# Side-chain swaps in a minibinder against a DNA-binding protein

The target was a DNA-binding protein, or possibly one domain of it: MNKKPTYEQLMTLIAEAAIDFQQAEILRNSLKRELSAMYATYFQAHGRPGNGERTRFDFEDPAYRGVVEFTQGAYSRWFDQRALTTRLKRKLRNLVERLERAQ

The starting design was a 70-residue minibinder: MSERERREREAAALYEALHRAAVELLGVGGPRGSARVQRAGRNLLSIVRAALDAPDDDSTPQDIIDEVFQ

Co-folded model of the target and the binder:
């Protein structure tokens, strides 16, 4: 019953996946900028652990508990959007590979 | 202009090119000749391949914080 997709049908899927991927990248980058601004806001108000020396961000470090709590929502939105963007890139790559095999 | 700003401008240009090429392909689809579809398709695939080759964003919170204090 179902036929293999034509070149035009497959290119339509690729175009749609490309738009989805591009829009996801734009949102991911916007959420990253929001997260970055919240880190800046928090650390300007409270200082960095050790004044930024000899310490690294760690979700489990009590010294970072305040900034982790402050940024929880922004971090989660960015992290989830990054995962979605990765899935959309893989979908687009798979469609391109499918096209290349059909030619 | 800083290196970060240059990277951001280059990424935005690539995203805009990708969007424009995809919309063009969708606009020429239909009963017109397959030559138009194939040209739009080749153009889109070229830009898609460039987008797929771009590195993924694997930033950590520390990477983001480091950029704030650059």
């Amino acid at each position: 019953m179902n036929k293999k997709p034509t070149y035009e049908q497959l290119m339509t899927l690729i175009a749609e996946a490309a738009i989805d991927f591009q829009q996801a990248e734009i949102l991911r980058n916007s959420l990253k900028r929001e997260l970055s601004a919240m880190y800046a806001t928090y650390f300007q108000a409270h200082g960095r652990p050790g004044n930024g020396e000899r310490t690294r961000f760690d979700f489990e470090d009590p010294a970072y508990r305040g900034v982790v709590e402050f940024t929880q929502g922004a971090y989660s939105r960015w992290f989830d959007q990054r995962a979605l963007t990765t899935r959309l890139k893989r979908k687009l790559r798979n469609l391109v590979e499918r096209l290349e095999r059909a030619q | 202009m800083s290196e970060r700003e240059r990277r951001e401008r280059e990424a935005a240009a690539l995203y805009e090119a990708l969007h424009r090429a995809a919309v063009e392909l969708l606009g020429v689809g239909g009963p017109r000749g397959s030559a138009r579809v194939q040209r739009a398709g080749r153009n889109l695939l070229s830009i898609v391949r460039a987008a797929l080759d771009a590195p993924d964003d694997d930033s950590t919170p520390q990477d983001i914080i480091d950029e704030v204090f650059q």

The site was mostly helical. Binder helix 1 lay along the target from Met11 to Ile26, while helix 2 reached target Met11, Ala15 and the stretch from Lys89 to Glu100. The following binder loop met target Lys32, Arg82 and Lys89, and helix 3 covered an aromatic patch including target Tyr39, Phe43 and Phe57.

All structures and binding effects described here were computed, not measured in a laboratory.

## 1. Gly30Lys

Gly30Lys scored level with the start, which remained the working design. In a binder loop, Gly30 only grazed target Glu8. A lysine could in principle pair with that acid, but Lys30 found no lasting partner.

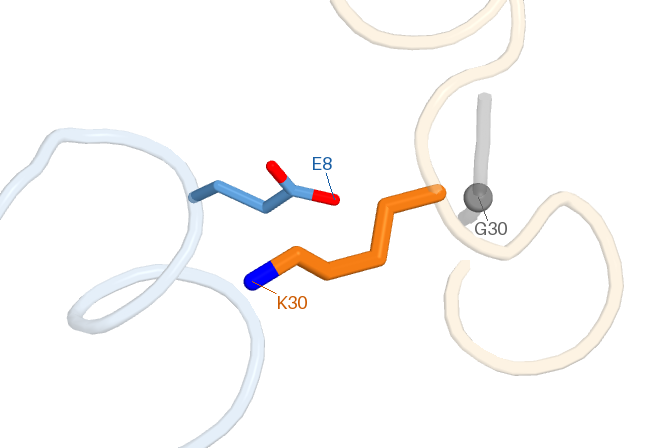
Gly30Lys near target Glu8, with the old residue in gray, the new in orange and the target's in blue. Each close-up shows one of several predicted models, with close polar atoms joined by dashes; the text goes by what most predictions agree on, which may be fewer bonds.

## 2. Gly30Lys and Val68Glu

Combining Gly30Lys with Val68Glu left predicted affinity about the same, and neither was kept. Lys30 again had no stable contact. In binder helix 3, Val68 had rested against target Ser36 and Ala40; glutamate still touched the alanine and hydrogen-bonded to the serine. That bond may have offset the cost of bringing a charge into the interface.

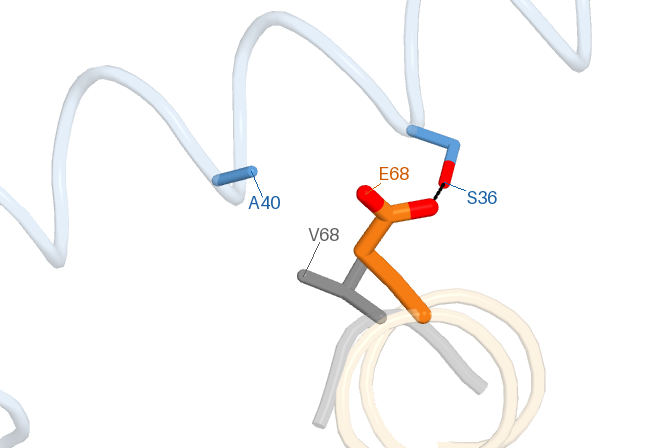
Val68Glu beside target Ser36 and Ala40.

## 3. Leu45Phe and Leu52Glu

The candidate carrying Leu45Phe and Leu52Glu scored below the working design and was dropped. In binder helix 2, Leu45 had bridged target Met11 and Leu99, whereas phenylalanine held neither. Binder Leu52 had lain against target Lys89, Leu92 and Arg93, with backbone hydrogen bonds to the lysine and arginine; glutamate merely brushed target Arg93 and Val96. Lost hydrophobic contact at either position could explain the decline.

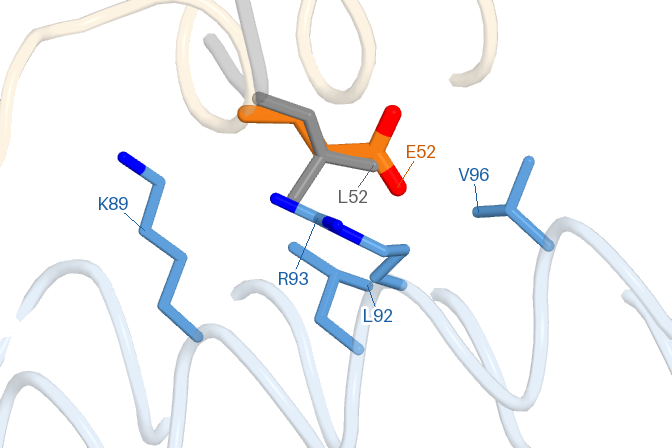
Leu52Glu among target Lys89, Leu92, Arg93 and Val96.

## 4. Leu52Tyr and Asp56Gln

Together, Leu52Tyr and Asp56Gln were predicted to diminish binding and were set aside. The tyrosine reached target Val96 but gave up target Leu92 and the backbone bond to target Lys89. In the adjoining binder loop, neutral glutamine could not maintain Asp56's salt bridge to that lysine. The two effects could not be separated.

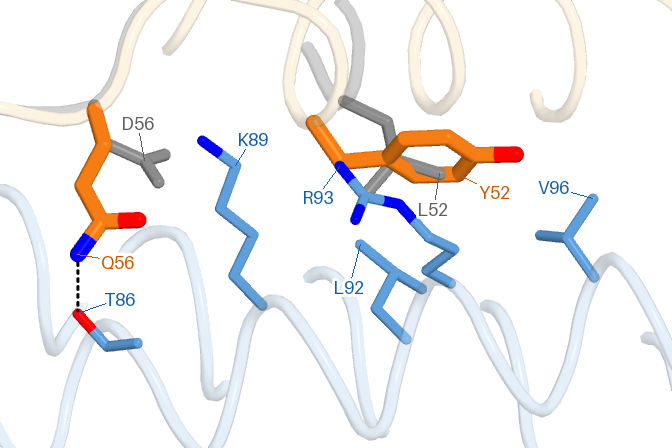
Leu52Tyr and Asp56Gln with target Thr86, Lys89, Leu92, Arg93 and Val96.

## 5. Ala22Ile and Arg49His

Ala22Ile with Arg49His made little difference to the calculation, so the working design stood. Isoleucine in binder helix 1 touched target Ala15 and Ile19, as alanine had. In helix 2, histidine replaced a salt bridge to target Glu100 with a hydrogen bond. Both positions retained their partners, which may be why the pair was tolerated.

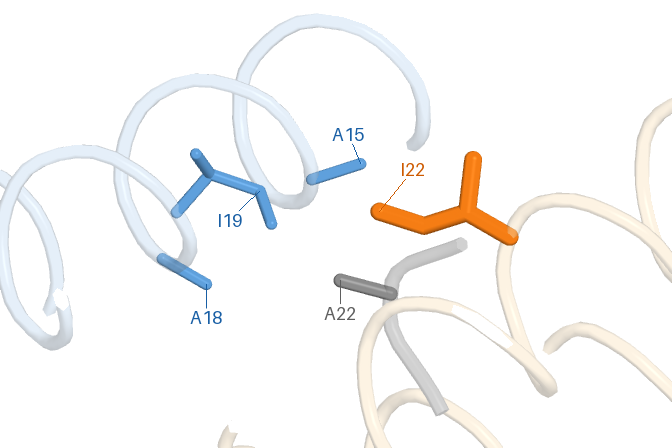
Ala22Ile facing target Ala15, Ala18 and Ile19.

## 6. Gly29Lys and Pro31Gly

Gly29Lys and Pro31Gly were jointly favored by the calculation, and this candidate became the working design. Neither original loop residue had a persistent target contact. Afterward, binder Lys29 still had none, and Gly31 only skimmed target Glu8. Exchanging rigid proline for flexible glycine might have relaxed the loop, but the contacts did not explain the gain or assign it to either swap.

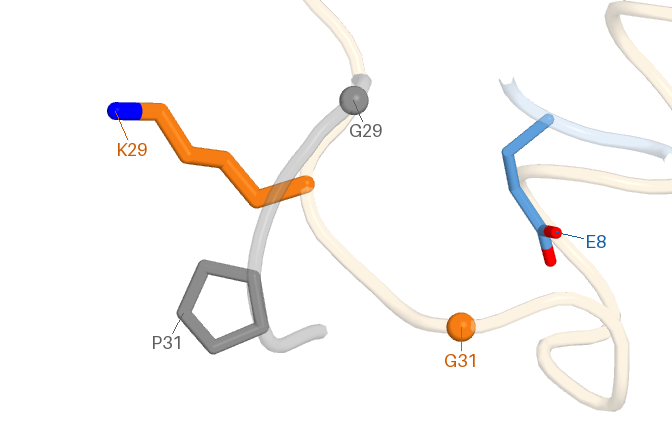
Pro31Gly and Gly29Lys near target Glu8, with the old binder overlaid on the new pose.

## 7. Ser59Ala

With Ser59Ala, predicted affinity was essentially unchanged, and serine stayed. Removing the hydroxyl from this binder loop residue cost a hydrogen bond to target Lys32, while its backbone bond to target Arg82 survived. The side-chain bond apparently added little, perhaps because water competes well for such partners.

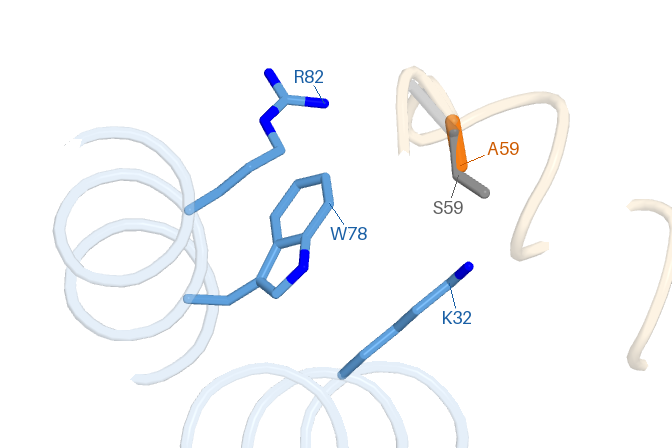
Ser59Ala with target Lys32, Trp78 and Arg82.

## 8. Glu16Ala

Glu16Ala was predicted to boost binding and was carried forward. Neither residue at this helix 1 position engaged the target steadily, but nearby binder His19 gained a hydrogen bond to target Gln22. The benefit was probably indirect: alanine favors helices, and removing a negative charge may suit a target helix bearing several glutamates.

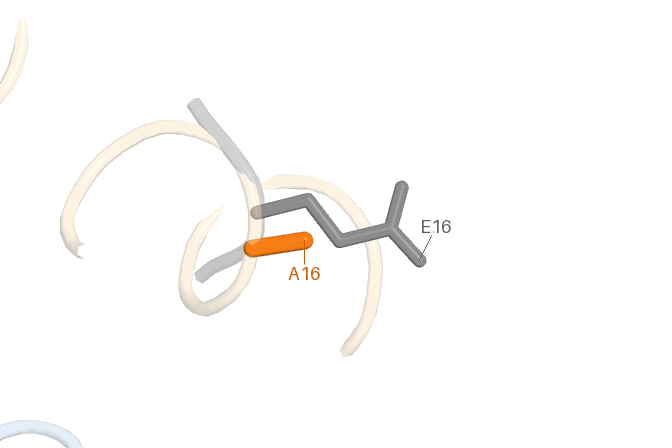
Glu16Ala, with no target residue near enough to be drawn.

## 9. Pro61Ala

Pro61Ala scored on a par with the working design and was not adopted. At the start of binder helix 3, proline had nestled against target Phe57, Phe59 and Tyr75. Alanine lost target Phe59 but held the others, suggesting that a small nonpolar side chain was enough.

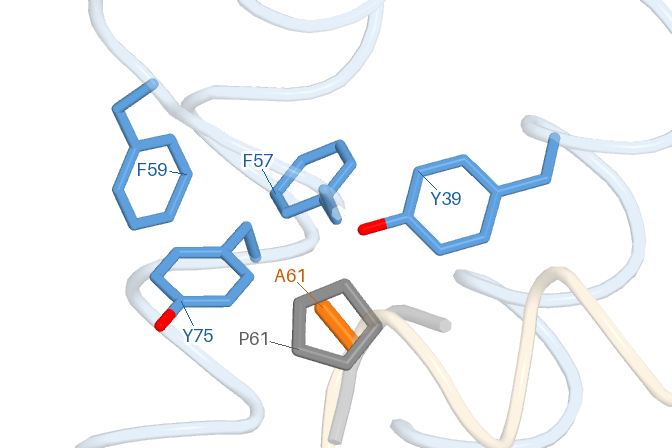
Pro61Ala among target Tyr39, Phe57, Phe59 and Tyr75.

## 10. Asp56Pro

Asp56Pro was expected neither to help nor to hurt, so aspartate remained. Proline removed this binder loop position's salt bridge to target Lys89 and formed no steady contact of its own. The bridge thus seemed dispensable, which hinted, without proving it, that Leu52Tyr had been the costlier swap in candidate 4.

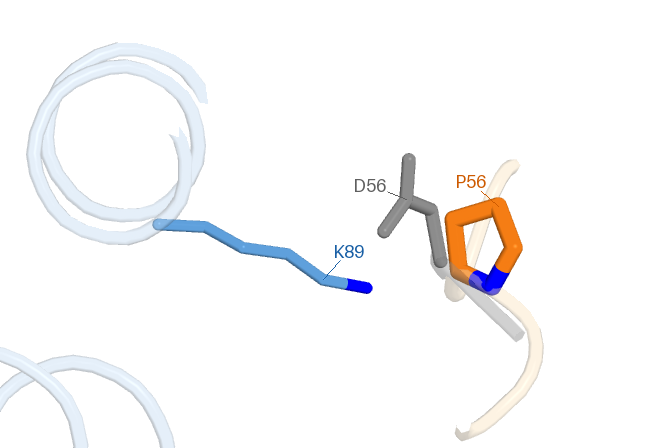
Asp56Pro next to target Lys89.

## 11. Leu26Arg and Val68Ile

For Leu26Arg with Val68Ile, predicted affinity was lower, and both were discarded. Leu26 in binder helix 1 had covered target Thr12, Ala15 and Glu16; arginine settled on none of them. Binder Tyr15 and His19 also lost their hydrogen bonds to target Glu25 and Gln22. The isoleucine kept target Ser36 and Ala40 and added target Tyr39, so the arginine seemed the likelier cause, though it was never tested alone.

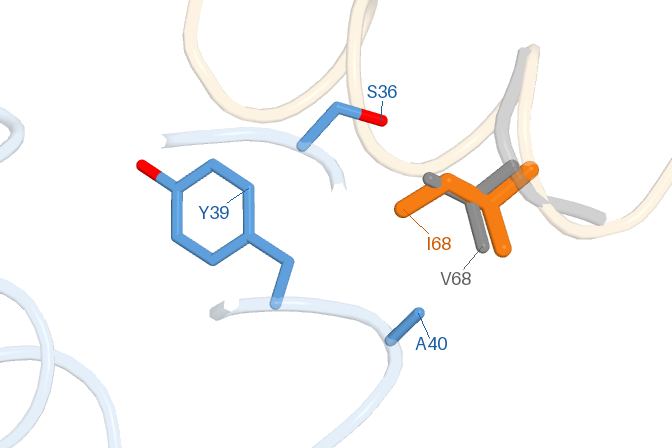
Val68Ile against target Ser36, Tyr39 and Ala40.

## 12. Gln62Ser and Phe69Leu

The helix 3 swaps Gln62Ser and Phe69Leu roughly tied with the working design and were not kept. Serine gave up glutamine's contact with target Phe57, including a hydrogen bond to its backbone, and bonded to target Arg56 instead. Leucine preserved phenylalanine's contacts with target Phe43 and Arg48 and reached target Pro49. An aliphatic side chain could apparently stand in for the ring.

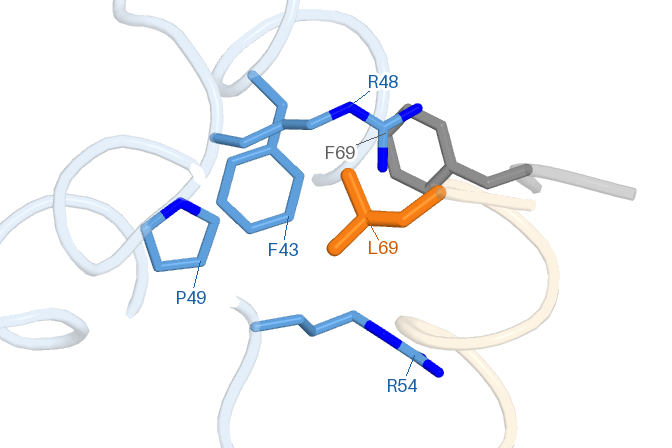
Phe69Leu with target Phe43, Arg48, Pro49 and Arg54.

## 13. Ala22Phe and Val68Asp

Ala22Phe plus Val68Asp was disfavored by the calculation and went no further. The phenylalanine spread beyond alanine's footprint onto target Thr12 and Glu16, while binder Tyr15 and His19 lost their bonds to target Glu25 and Gln22. Aspartate hydrogen-bonded to target Ser36 but, unlike the longer glutamate tried earlier, missed target Ala40. Either a displaced helix 1 or a poorly accommodated charge could have been responsible.

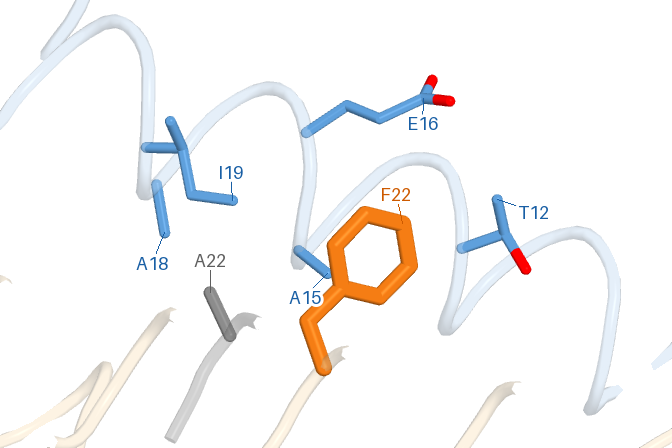
Ala22Phe facing target Thr12, Ala15, Glu16, Ala18 and Ile19.

## 14. Gly41Ile

Gly41Ile was expected to hurt binding, and glycine was retained. In binder helix 2, Gly41 had made only glancing contact with target Tyr7 and Met11. Isoleucine pressed against both, but binder Leu44 lost target Met11, and binder His19 lost its bond to target Gln22. The branched side chain may have been too bulky for the gap, shifting the binder.

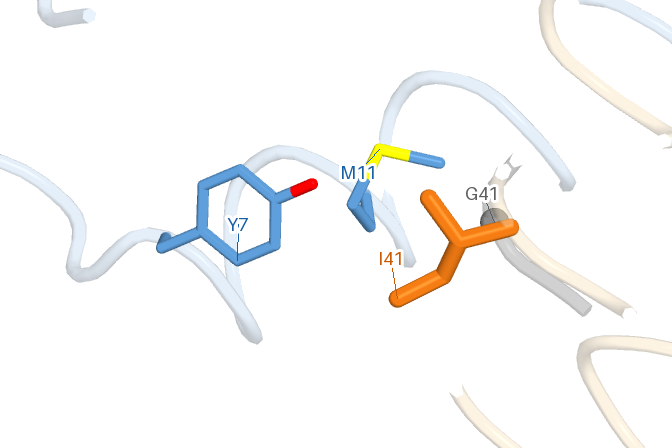
Gly41Ile beside target Tyr7 and Met11.

## 15. Ala22Met and Gln38Glu

With Ala22Met and Gln38Glu, the candidate scored far below the working design and was rejected. Methionine still touched target Ala15 and Ile19, while glutamate in helix 2 lost glutamine's faint contact with target Tyr7. Binder Tyr15 left target Glu25 for target Ile19, and binder His19 again lost its hydrogen bond. This suggested that helix 1 had slipped, although neither swap could be singled out for so large a drop.

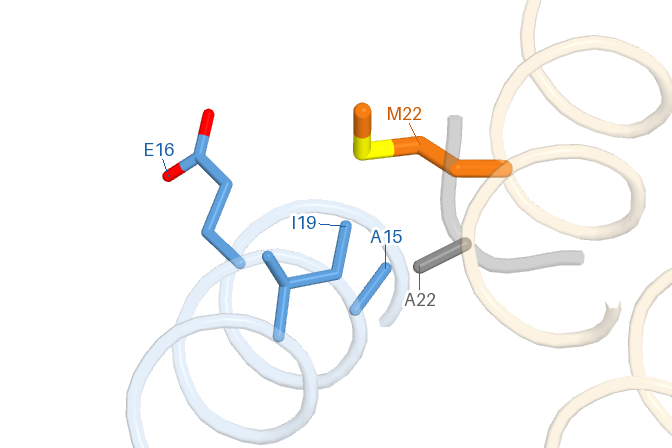
Ala22Met near target Ala15, Glu16 and Ile19, with the old binder overlaid on the new pose.

## 16. Gly41Ala and Arg42Lys

Gly41Ala and Arg42Lys had no clear effect on predicted binding, leaving the working design as it was. Alanine touched target Met11, and the neighboring lysine lost arginine's marginal contact with target Tyr7. Binder Leu44 released target Met11 here too, so that loss alone was unlikely to explain candidate 14. Position 41 seemed to have room for a methyl group.

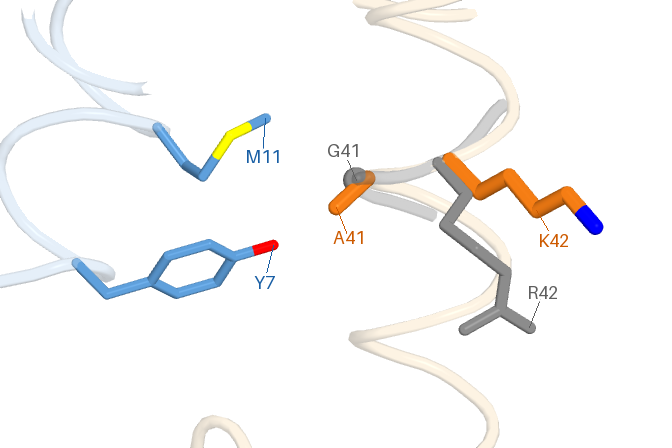
Gly41Ala and Arg42Lys near target Tyr7 and Met11.

## 17. Asp58Thr

After Asp58Thr, predicted affinity held steady, and the swap was not taken up. Both residues sat in the binder loop at the edge of contact with target Arg82. So loose an approach probably drew little benefit from the opposite charges.

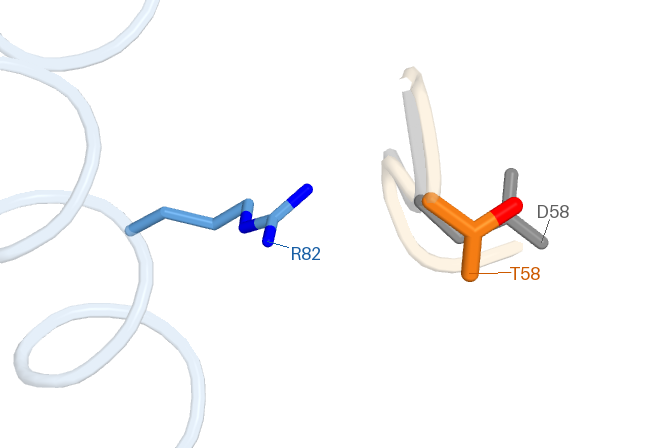
Asp58Thr near target Arg82.

## 18. Phe69Glu

Phe69Glu was predicted to diminish binding, so phenylalanine stayed. Near the end of binder helix 3, glutamate formed a salt bridge with target Arg48 but abandoned target Phe43. Since leucine had kept that contact in a tolerated candidate, covering the target's ring appeared to be worth more than pairing the charges.

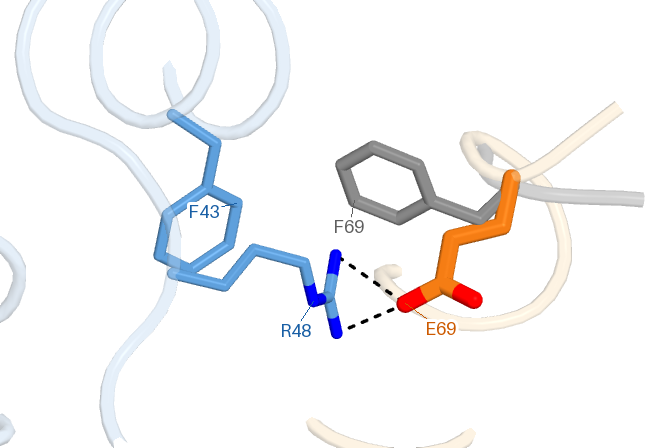
Phe69Glu with target Phe43 and Arg48.

## 19. Tyr15Gln and Ala35Pro

Tyr15Gln with Ala35Pro scored above the working design and replaced it. Glutamine in binder helix 1 stayed against target Glu25 without tyrosine's hydrogen bond. Position 35 in helix 2 had no stable target contact before or after, but binder Arg32 now leaned on target Glu8. Proline may have steadied the neighboring loop, though the contacts did not establish which swap helped.

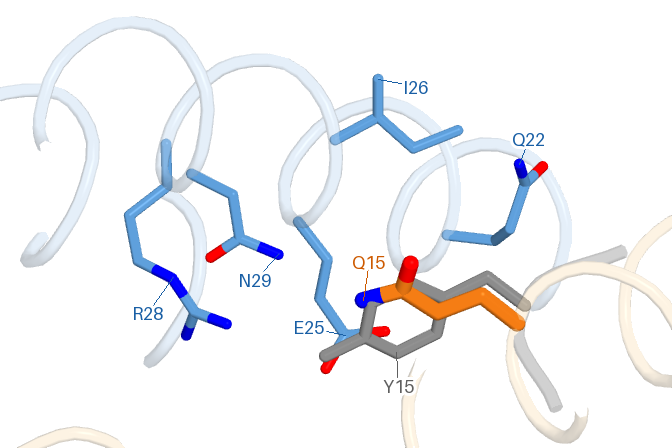
Tyr15Gln with target Gln22, Glu25, Ile26, Arg28 and Asn29.

## The final design

Candidate 19 was the best overall, with predicted affinity far higher than the start's. It carried Tyr15Gln, Glu16Ala, Gly29Lys, Pro31Gly and Ala35Pro, and its interface was modelled with confidence.

Its sequence was: MSERERREREAAALQAALHRAAVELLGVKGGRGSPRVQRAGRNLLSIVRAALDAPDDDSTPQDIIDEVFQ

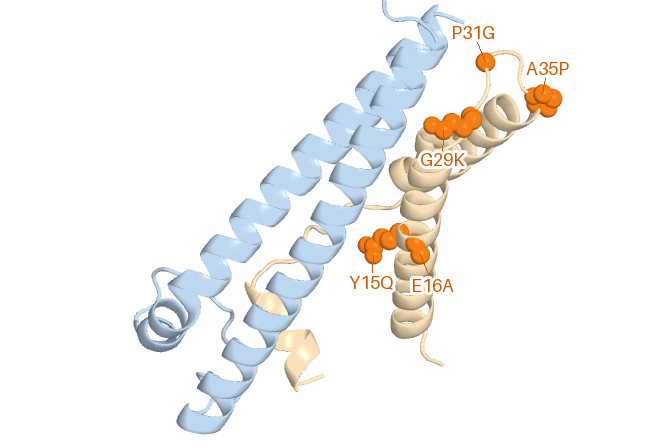
The final complex, with the target in pale blue, the binder in pale orange and side chains that differ from the start as orange spheres.

## What this target wants from a binder

The predictions favored preserving a broad nonpolar interface. Binder Leu18, Ala22, Leu25 and Leu26 lined the target helix around Ala15, while binder Leu44, Leu45, Val48 and Leu52 spanned target Met11 and the helix around target Leu92. Binder Pro61, Ile64, Ile65 and Phe69 covered the aromatic patch.

Leucine remained the best-supported choice at binder positions 26, 45 and 52, although its replacements were all tested in pairs. Position 69 suited phenylalanine or leucine over glutamate, and position 41 suited glycine or alanine over isoleucine. In paired swaps, position 22 tolerated isoleucine and position 68 glutamate, whereas candidates with phenylalanine or methionine at 22, or aspartate or isoleucine at 68, were disfavored.

Polar side-chain contacts from binder Asp56 and Ser59 appeared expendable. The hydrogen bond from binder His19 to target Gln22, however, appeared with one improvement and vanished in several disfavored candidates, perhaps marking a well-seated helix 1. Overall, the predictions favored adjusting the edges of the interface and the loop after helix 1, while avoiding swaps that crowded the core or traded its nonpolar contacts for charge.